Side-chain substitutions in a minibinder against a Pirellulaceae ester cyclase

The target was an ester cyclase from Pirellulaceae, possibly a single domain of it.

Target sequence: MSQLTKLARNWFELVWNQRSDEAIFDLSAKNAVGYAESDIRYFSMDTFKEFRDNVLAAMPDLHMEVEAVIEQPPDVVVRWFLTGTHTGNGFGFPPTRSRVTLRGMTWLRTDEDNKFIEGWDCWNQGRMLQIFVGAAKGNSAHNDDQQ

Starting minibinder sequence: MSEGEKLIKEVEEVLKAYEDLEEKDKELQPIAFNARFFISFYKQNGTEHPAALKQLKKKLDEYKEKVEELQ

The two are predicted to dock like this:
Amino acid sequence: MSQLTKLARNWFELVWNQRSDEAIFDLSAKNAVGYAESDIRYFSMDTFKEFRDNVLAAMPDLHMEVEAVIEQPPDVVVRWFLTGTHTGNGFGFPPTRSRVTLRGMTWLRTDEDNKFIEGWDCWNQGRMLQIFVGAAKGNSAHNDDQQ
Amino acid sequence: MSEGEKLIKEVEEVLKAYEDLEEKDKELQPIAFNARFFISFYKQNGTEHPAALKQLKKKLDEYKEKVEELQ
């Protein structure tokens, strides 16, 4: 496994599965920026950390599975699978107890010191919010007879 | 124009007006991100959700308050 693929897998394991605050800053360049859906921009890793904290607060049992990694240094793309249950109050919404599953991709770019300097997320943020506000049903592993 | 569309327009205008300040201030940046996140939700769904509008209004108020502190 190449160093870049290891770094990308470590990002998801440490930042998302292990809830490491330190990894957000240790794996990133000081001037790292990110882009979410549309033209939404993270101006700092502090902004990303607050977003991550809201997602984890909404779904304390969240797990990120890395399904595939494709690299062309200094770029790496990760296809991931998110699972969780809306049992917390992240983003200010009361828990709905809905099960959430989402697939997405994150494009990361490293600098010359092998720190992440840029990232682009592509995933259905709208669907996640629809589930959190109770406007859409999440997937339920415990409730397959819902028809 | 709906209440949600008026709110979105106001938020976009306020964020644009202070974008240079936002780029320099670590407290404005997450507030603005959350506001844009909620705006993106409305634009994608074409419908208003009262809980999300409440959070967007809260973020607008927080942003304005912080801007006033910085000026």

All structures and binding outcomes described here were predicted by computation, and none was measured.

1. The first design introduced A17K into helix 1 of the binder, where Ala17 had no consistent contact with the target. It was a better predicted binder than the starting sequence and became the running best. Lys17 made no lasting contact either, although binder Phe33 shifted from target Tyr42 to Phe43, and binder Arg36 approached the like-charged target Arg41. These changes did not explain the gain.

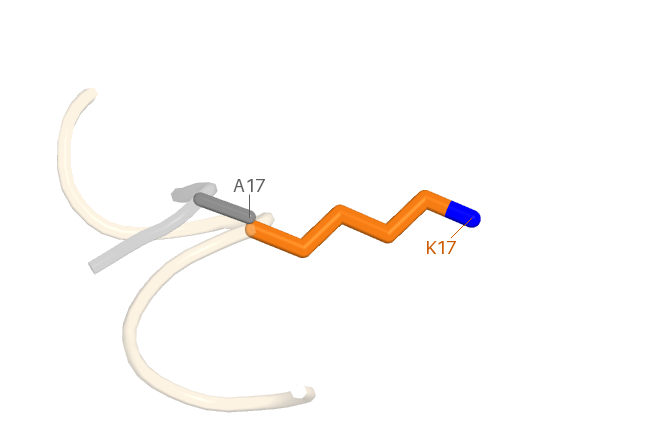
Close-up of A17K, with the old side chain in gray and the new in orange; target residues, blue in other close-ups, are too distant to appear. Throughout, dashed lines are the polar contacts of just the one model drawn; the text counts only contacts that most of the models share.

2. Q55L replaced a helix 3 glutamine that lay against target Phe91, Gly92 and Phe93 and hydrogen-bonded to the Gly92 backbone. Computed binding went down, and the mutation was discarded. The binder could no longer be placed reliably on the target. Leucine cannot form that hydrogen bond, which may have helped to position helix 3 against this otherwise hydrophobic loop.

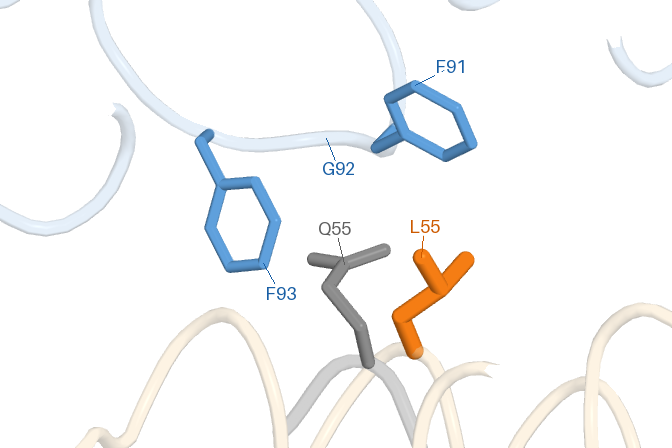
Q55L beside target Phe91, Gly92 and Phe93.

3. In helix 2, F37M altered a residue seated among target Phe51, Phe91, Gln125 and Leu129. Predicted affinity rose, and the mutation joined A17K in the running best. Met37 kept the same partners, while binder Phe38 lost contact with target Leu129. A flexible hydrophobic chain probably fitted this pocket more comfortably than a rigid ring.

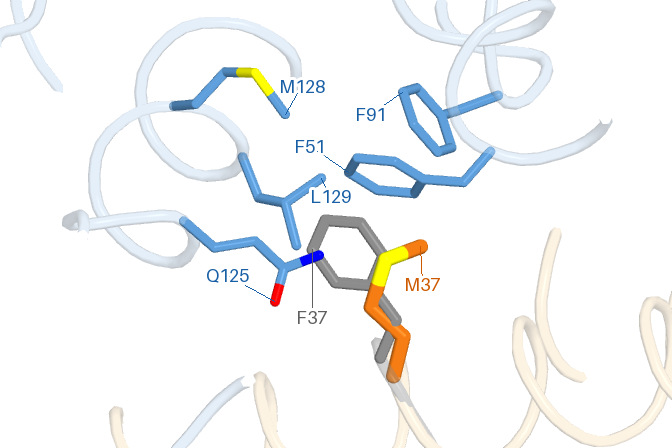
F37M among target Phe51, Phe91, Gln125, Met128 and Leu129.

4. The Q29Y design changed a helix 2 glutamine that only grazed target Ser44 and Thr47. It was a far poorer predicted binder and was dropped. No dependable binding geometry emerged, so the cause was uncertain, but a bulky ring may have been hard to accommodate beside these small polar residues.

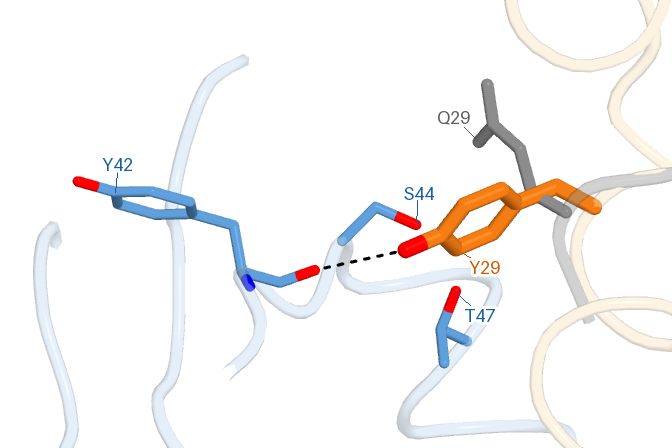
Q29Y near target Tyr42, Ser44 and Thr47.

5. Q29R/F33W altered the same lightly engaged glutamine together with binder Phe33, which rested on target Phe43, Thr47 and Phe51. Predicted affinity fell, and neither mutation was kept. Arg29 merely brushed target Ser44 and Thr47, as glutamine had, while Trp33 retained Phe43 and Thr47 but lost Phe51. That missing aromatic contact was a plausible cause, although the effects of the two mutations could not be separated.

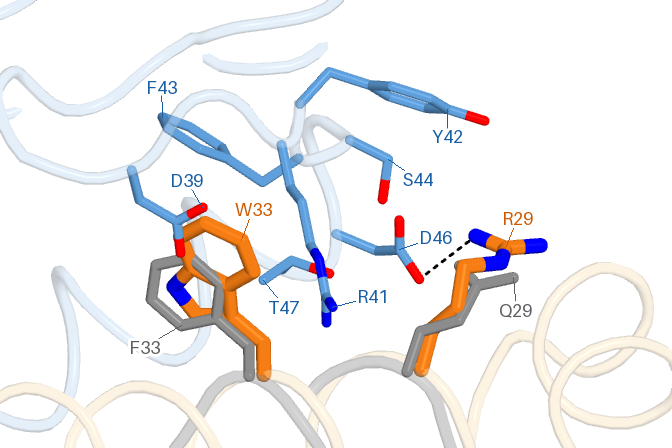
Q29R/F33W with nearby target residues, including Tyr42, Phe43, Ser44 and Thr47.

6. F33K placed a lysine where the binder's ring had met target Phe43, Thr47 and Phe51. The result was a poorer predicted binder, leaving the running best unchanged. Lys33 held only Thr47. Like tryptophan, it failed to engage target Phe51, suggesting that this patch suited both the shape and the nonpolar character of phenylalanine.

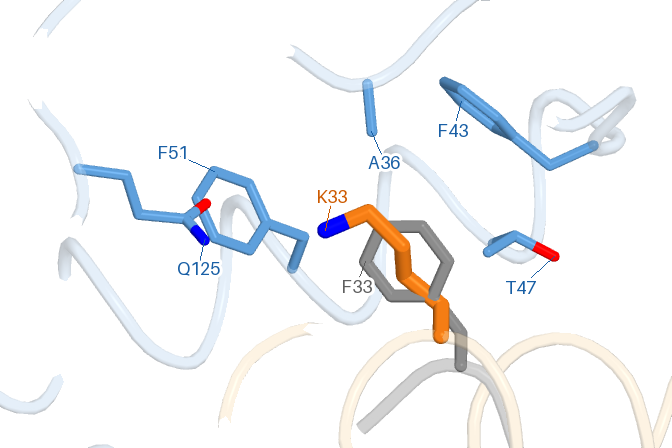
F33K with target Ala36, Phe43, Thr47, Phe51 and Gln125.

7. R36F/Q55I replaced binder Arg36, a helix 2 residue touching the like-charged target Arg41, and binder Gln55, which lay along target Phe91 to Phe93 and bonded to the Gly92 backbone. Computed binding went down sharply, and the pair was rejected. The complex was too uncertain for contacts to be assigned. Losing the glutamine's hydrogen bond would be consistent with Q55L, but R36F may also have contributed.

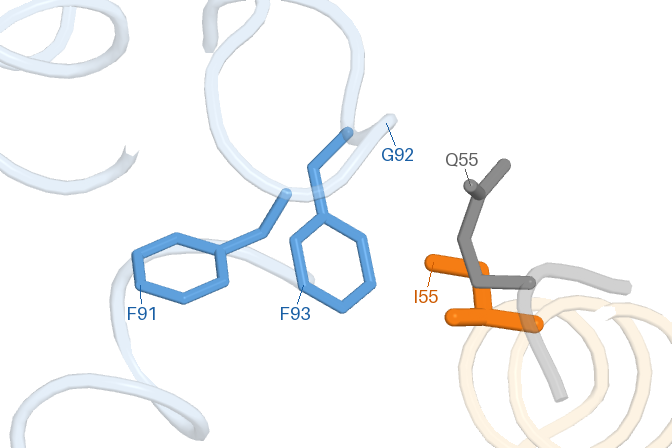
Q55I beside target Phe91, Gly92 and Phe93.

8. In helix 3, A51W enlarged an alanine that sat against target Phe93. Predicted affinity fell steeply, so the running best kept its alanine. The mutant had no well-defined position on the target. The large, rigid indole probably exceeded the space between the helix and the target loop.

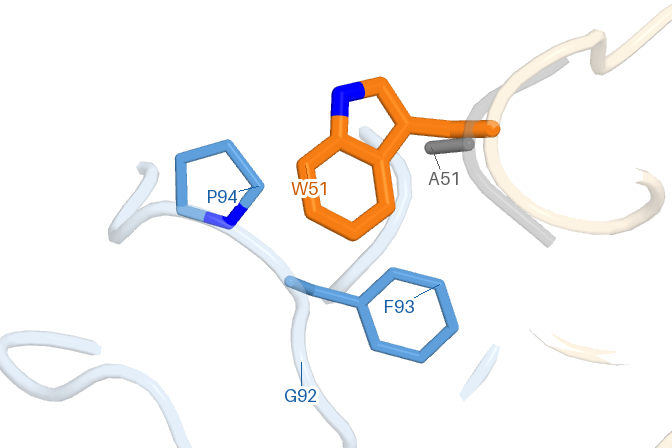
A51W next to target Gly92, Phe93 and Pro94.

9. K26Y removed a binder loop lysine that formed a salt bridge with target Asp46. Computed binding was essentially unchanged, and the mutation was not adopted. Tyr26 leaned on target Ser44, binder Gln29 reached target Phe43, and binder Phe33 moved from Phe43 to Ile40 and Tyr42. Binder Arg36 also left target Arg41. The new packing and reduced repulsion may have offset the salt bridge, or the bridge may have contributed little.

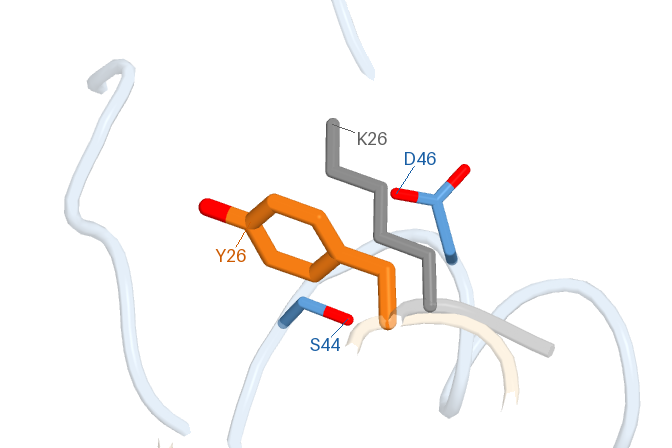
K26Y near target Ser44 and Asp46.

10. H49D changed a histidine, in the loop between binder helices 2 and 3, that rested on target Val133. This design was a much poorer predicted binder and was set aside. Asp49 scarcely reached Val133, and binder Ala51 lost target Phe93, although binder Ser40 gained a hydrogen bond to target Ser38 and binder Arg36 parted from target Arg41. A short, charged side chain was probably ill suited to covering the nonpolar valine.

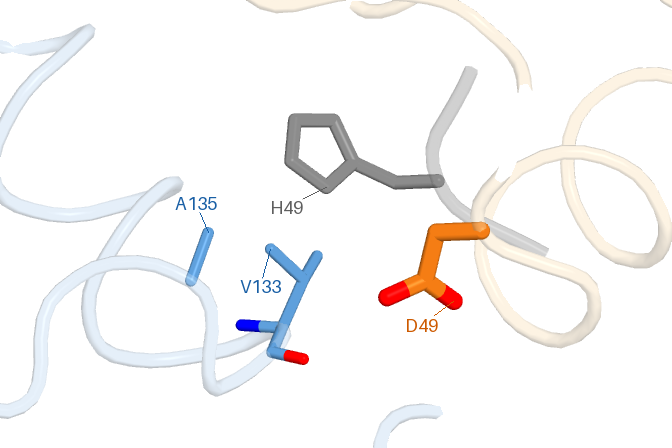
H49D near target Val133 and Ala135.

11. With Q55F, an aromatic ring replaced the binder glutamine that contacted target Phe91 to Phe93 and hydrogen-bonded to Gly92. Predicted affinity fell, and the running best stood. Phe55 touched both target phenylalanines but not Gly92. Binder Phe38 gained target Val133 as binder His49 lost it, and binder Ala52 lost target Phe93. Together with the leucine and isoleucine variants, this suggested that hydrophobic packing could not replace the bond to the backbone.

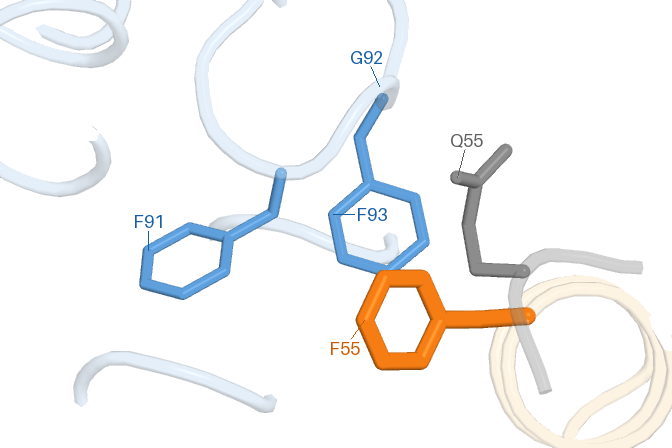
Q55F beside target Phe91, Gly92 and Phe93.

12. F38I exchanged a helix 2 phenylalanine, in contact with target Phe93, for a β-branched residue. Computed binding went down, and the change was not retained. Ile38 lost Phe93 and only skimmed target Leu129. Packing around target Ile40 to Phe43 rearranged, and binder Asn45 lost its hydrogen bond to target Gln130. Branching close to the backbone may have altered how the helix sat.

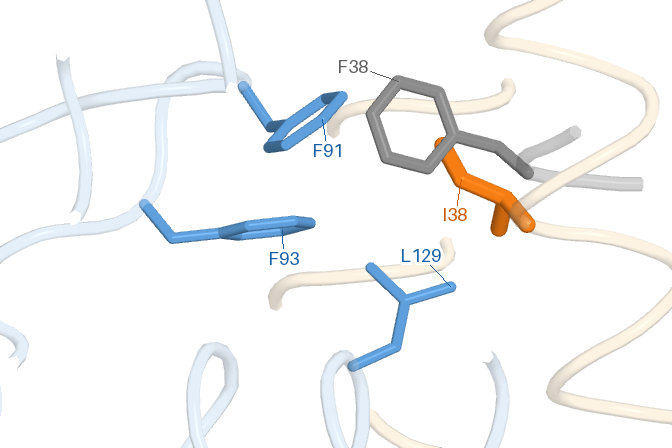
F38I with target Phe91, Phe93 and Leu129.

13. F38Q put a polar amide in place of the same ring beside target Phe93. It gave a far poorer predicted binder and was abandoned. No reliable arrangement of the complex was obtained. The greater loss than with isoleucine suggested that this position needed a nonpolar side chain, since burying an unpaired amide is costly.

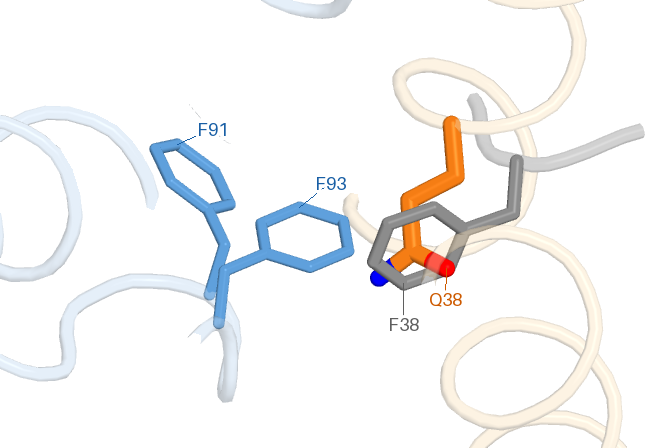
F38Q beside target Phe91 and Phe93.

14. A51L lengthened the helix 3 alanine that touched target Phe93. Computed binding went up, making A17K/F37M/A51L the running best. Leu51 still met Phe93. Elsewhere, binder Gln29 gained target Phe43, binder Phe33 traded Phe43 for Ile40 and Tyr42, and binder Arg36 separated from target Arg41. Because the same shifts had brought no gain with K26Y, the likelier explanation was that leucine filled a space too small for tryptophan.

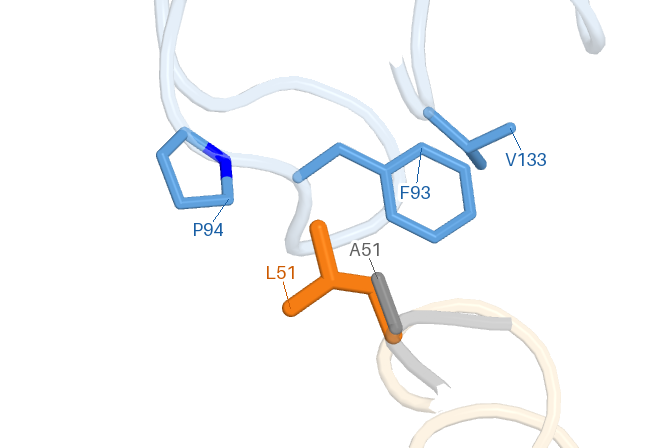
A51L with target Phe93, Pro94 and Val133.

15. F38L/H49Q changed binder Phe38, which lay against target Phe93, and binder His49, which by then both touched target Val133 and hydrogen-bonded to its backbone. Predicted affinity rose, and both mutations were carried forward. Leu38 made only glancing contact with Phe93, Gln49 preserved both interactions with Val133, and binder Gln29 gained a hydrogen bond to target Ser44. Neither mutation could be credited alone. Leucine may have suited the helix better than isoleucine while remaining nonpolar, and glutamine, unlike aspartate, offered a neutral hydrogen-bond donor.

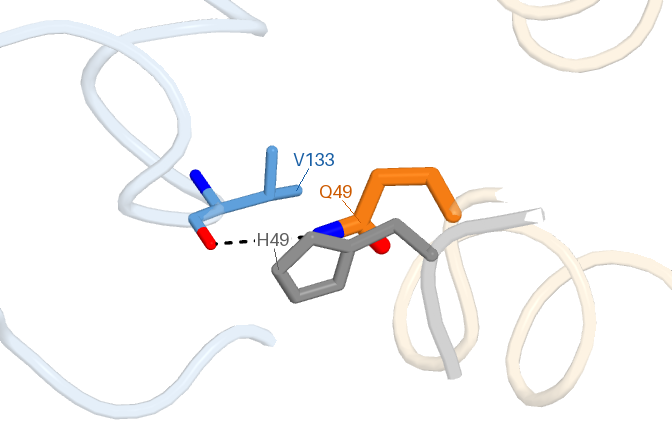
H49Q beside target Val133.

16. T47S trimmed a methyl group from a binder loop threonine that had no persistent contact with the target. Predicted affinity stayed about level, and the running best was retained. Ser47 likewise found no stable partner, so the methyl group probably mattered little to the interface.

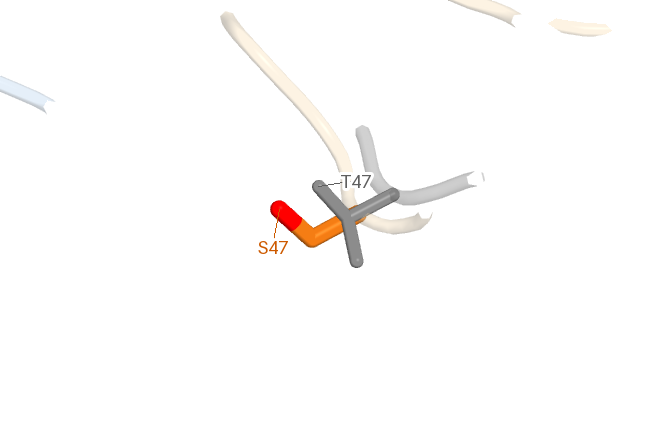
T47S, with no target residue near enough to be drawn.

The best design overall was A17K/F37M/F38L/H49Q/A51L, a far better predicted binder than the starting sequence, with a confidently modelled interface.

Its sequence was: MSEGEKLIKEVEEVLKKYEDLEEKDKELQPIAFNARMLISFYKQNGTEQPLALKQLKKKLDEYKEKVEELQ

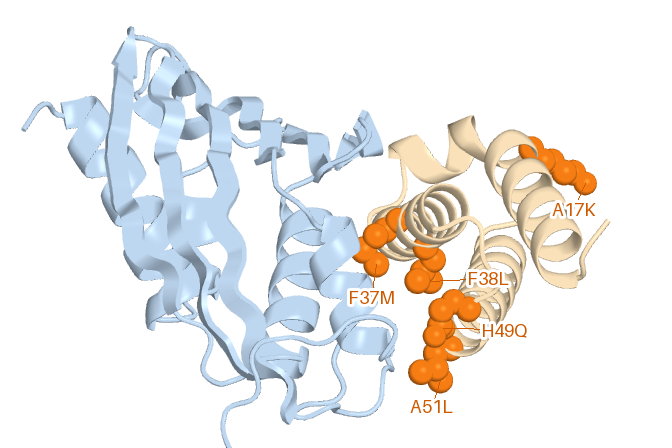
The whole final complex, with the target in pale blue, the binder in pale orange and the side chains that differ from the start as orange spheres.

Taken together, the predictions favored a hydrophobic face on binder helix 2. Phenylalanine was preferred at position 33, against target Ala36, Ile40, Tyr42, Thr47 and Phe51, and methionine at 37, among target Phe51, Phe91, Gln125 and Leu129. Binder Phe41, which was never varied, covered target Gly126, Leu129, Gln130 and Val133. On helix 3, position 51 favored a medium-sized aliphatic residue against target Phe93, Pro94 and Val133. Nearby, binder position 38 accepted phenylalanine or, alongside H49Q, leucine.

Around this core, the predictions favored neutral amides able to form hydrogen bonds: binder Gln55 to the backbone of target Gly92, Gln49 to the backbone of target Val133, and Gln29 to target Ser44. Further bonds from binder Ser40 and Gln44 to target Ser38, and from binder Asn45 to target Gln130, went untested, while the salt bridge from binder Lys26 appeared replaceable. The changes to avoid, by these predictions, were large aromatic rings at binder positions 29 and 51, lysine at 33, aspartate at 49, a polar or β-branched residue at 38, and hydrophobic replacements for Gln55.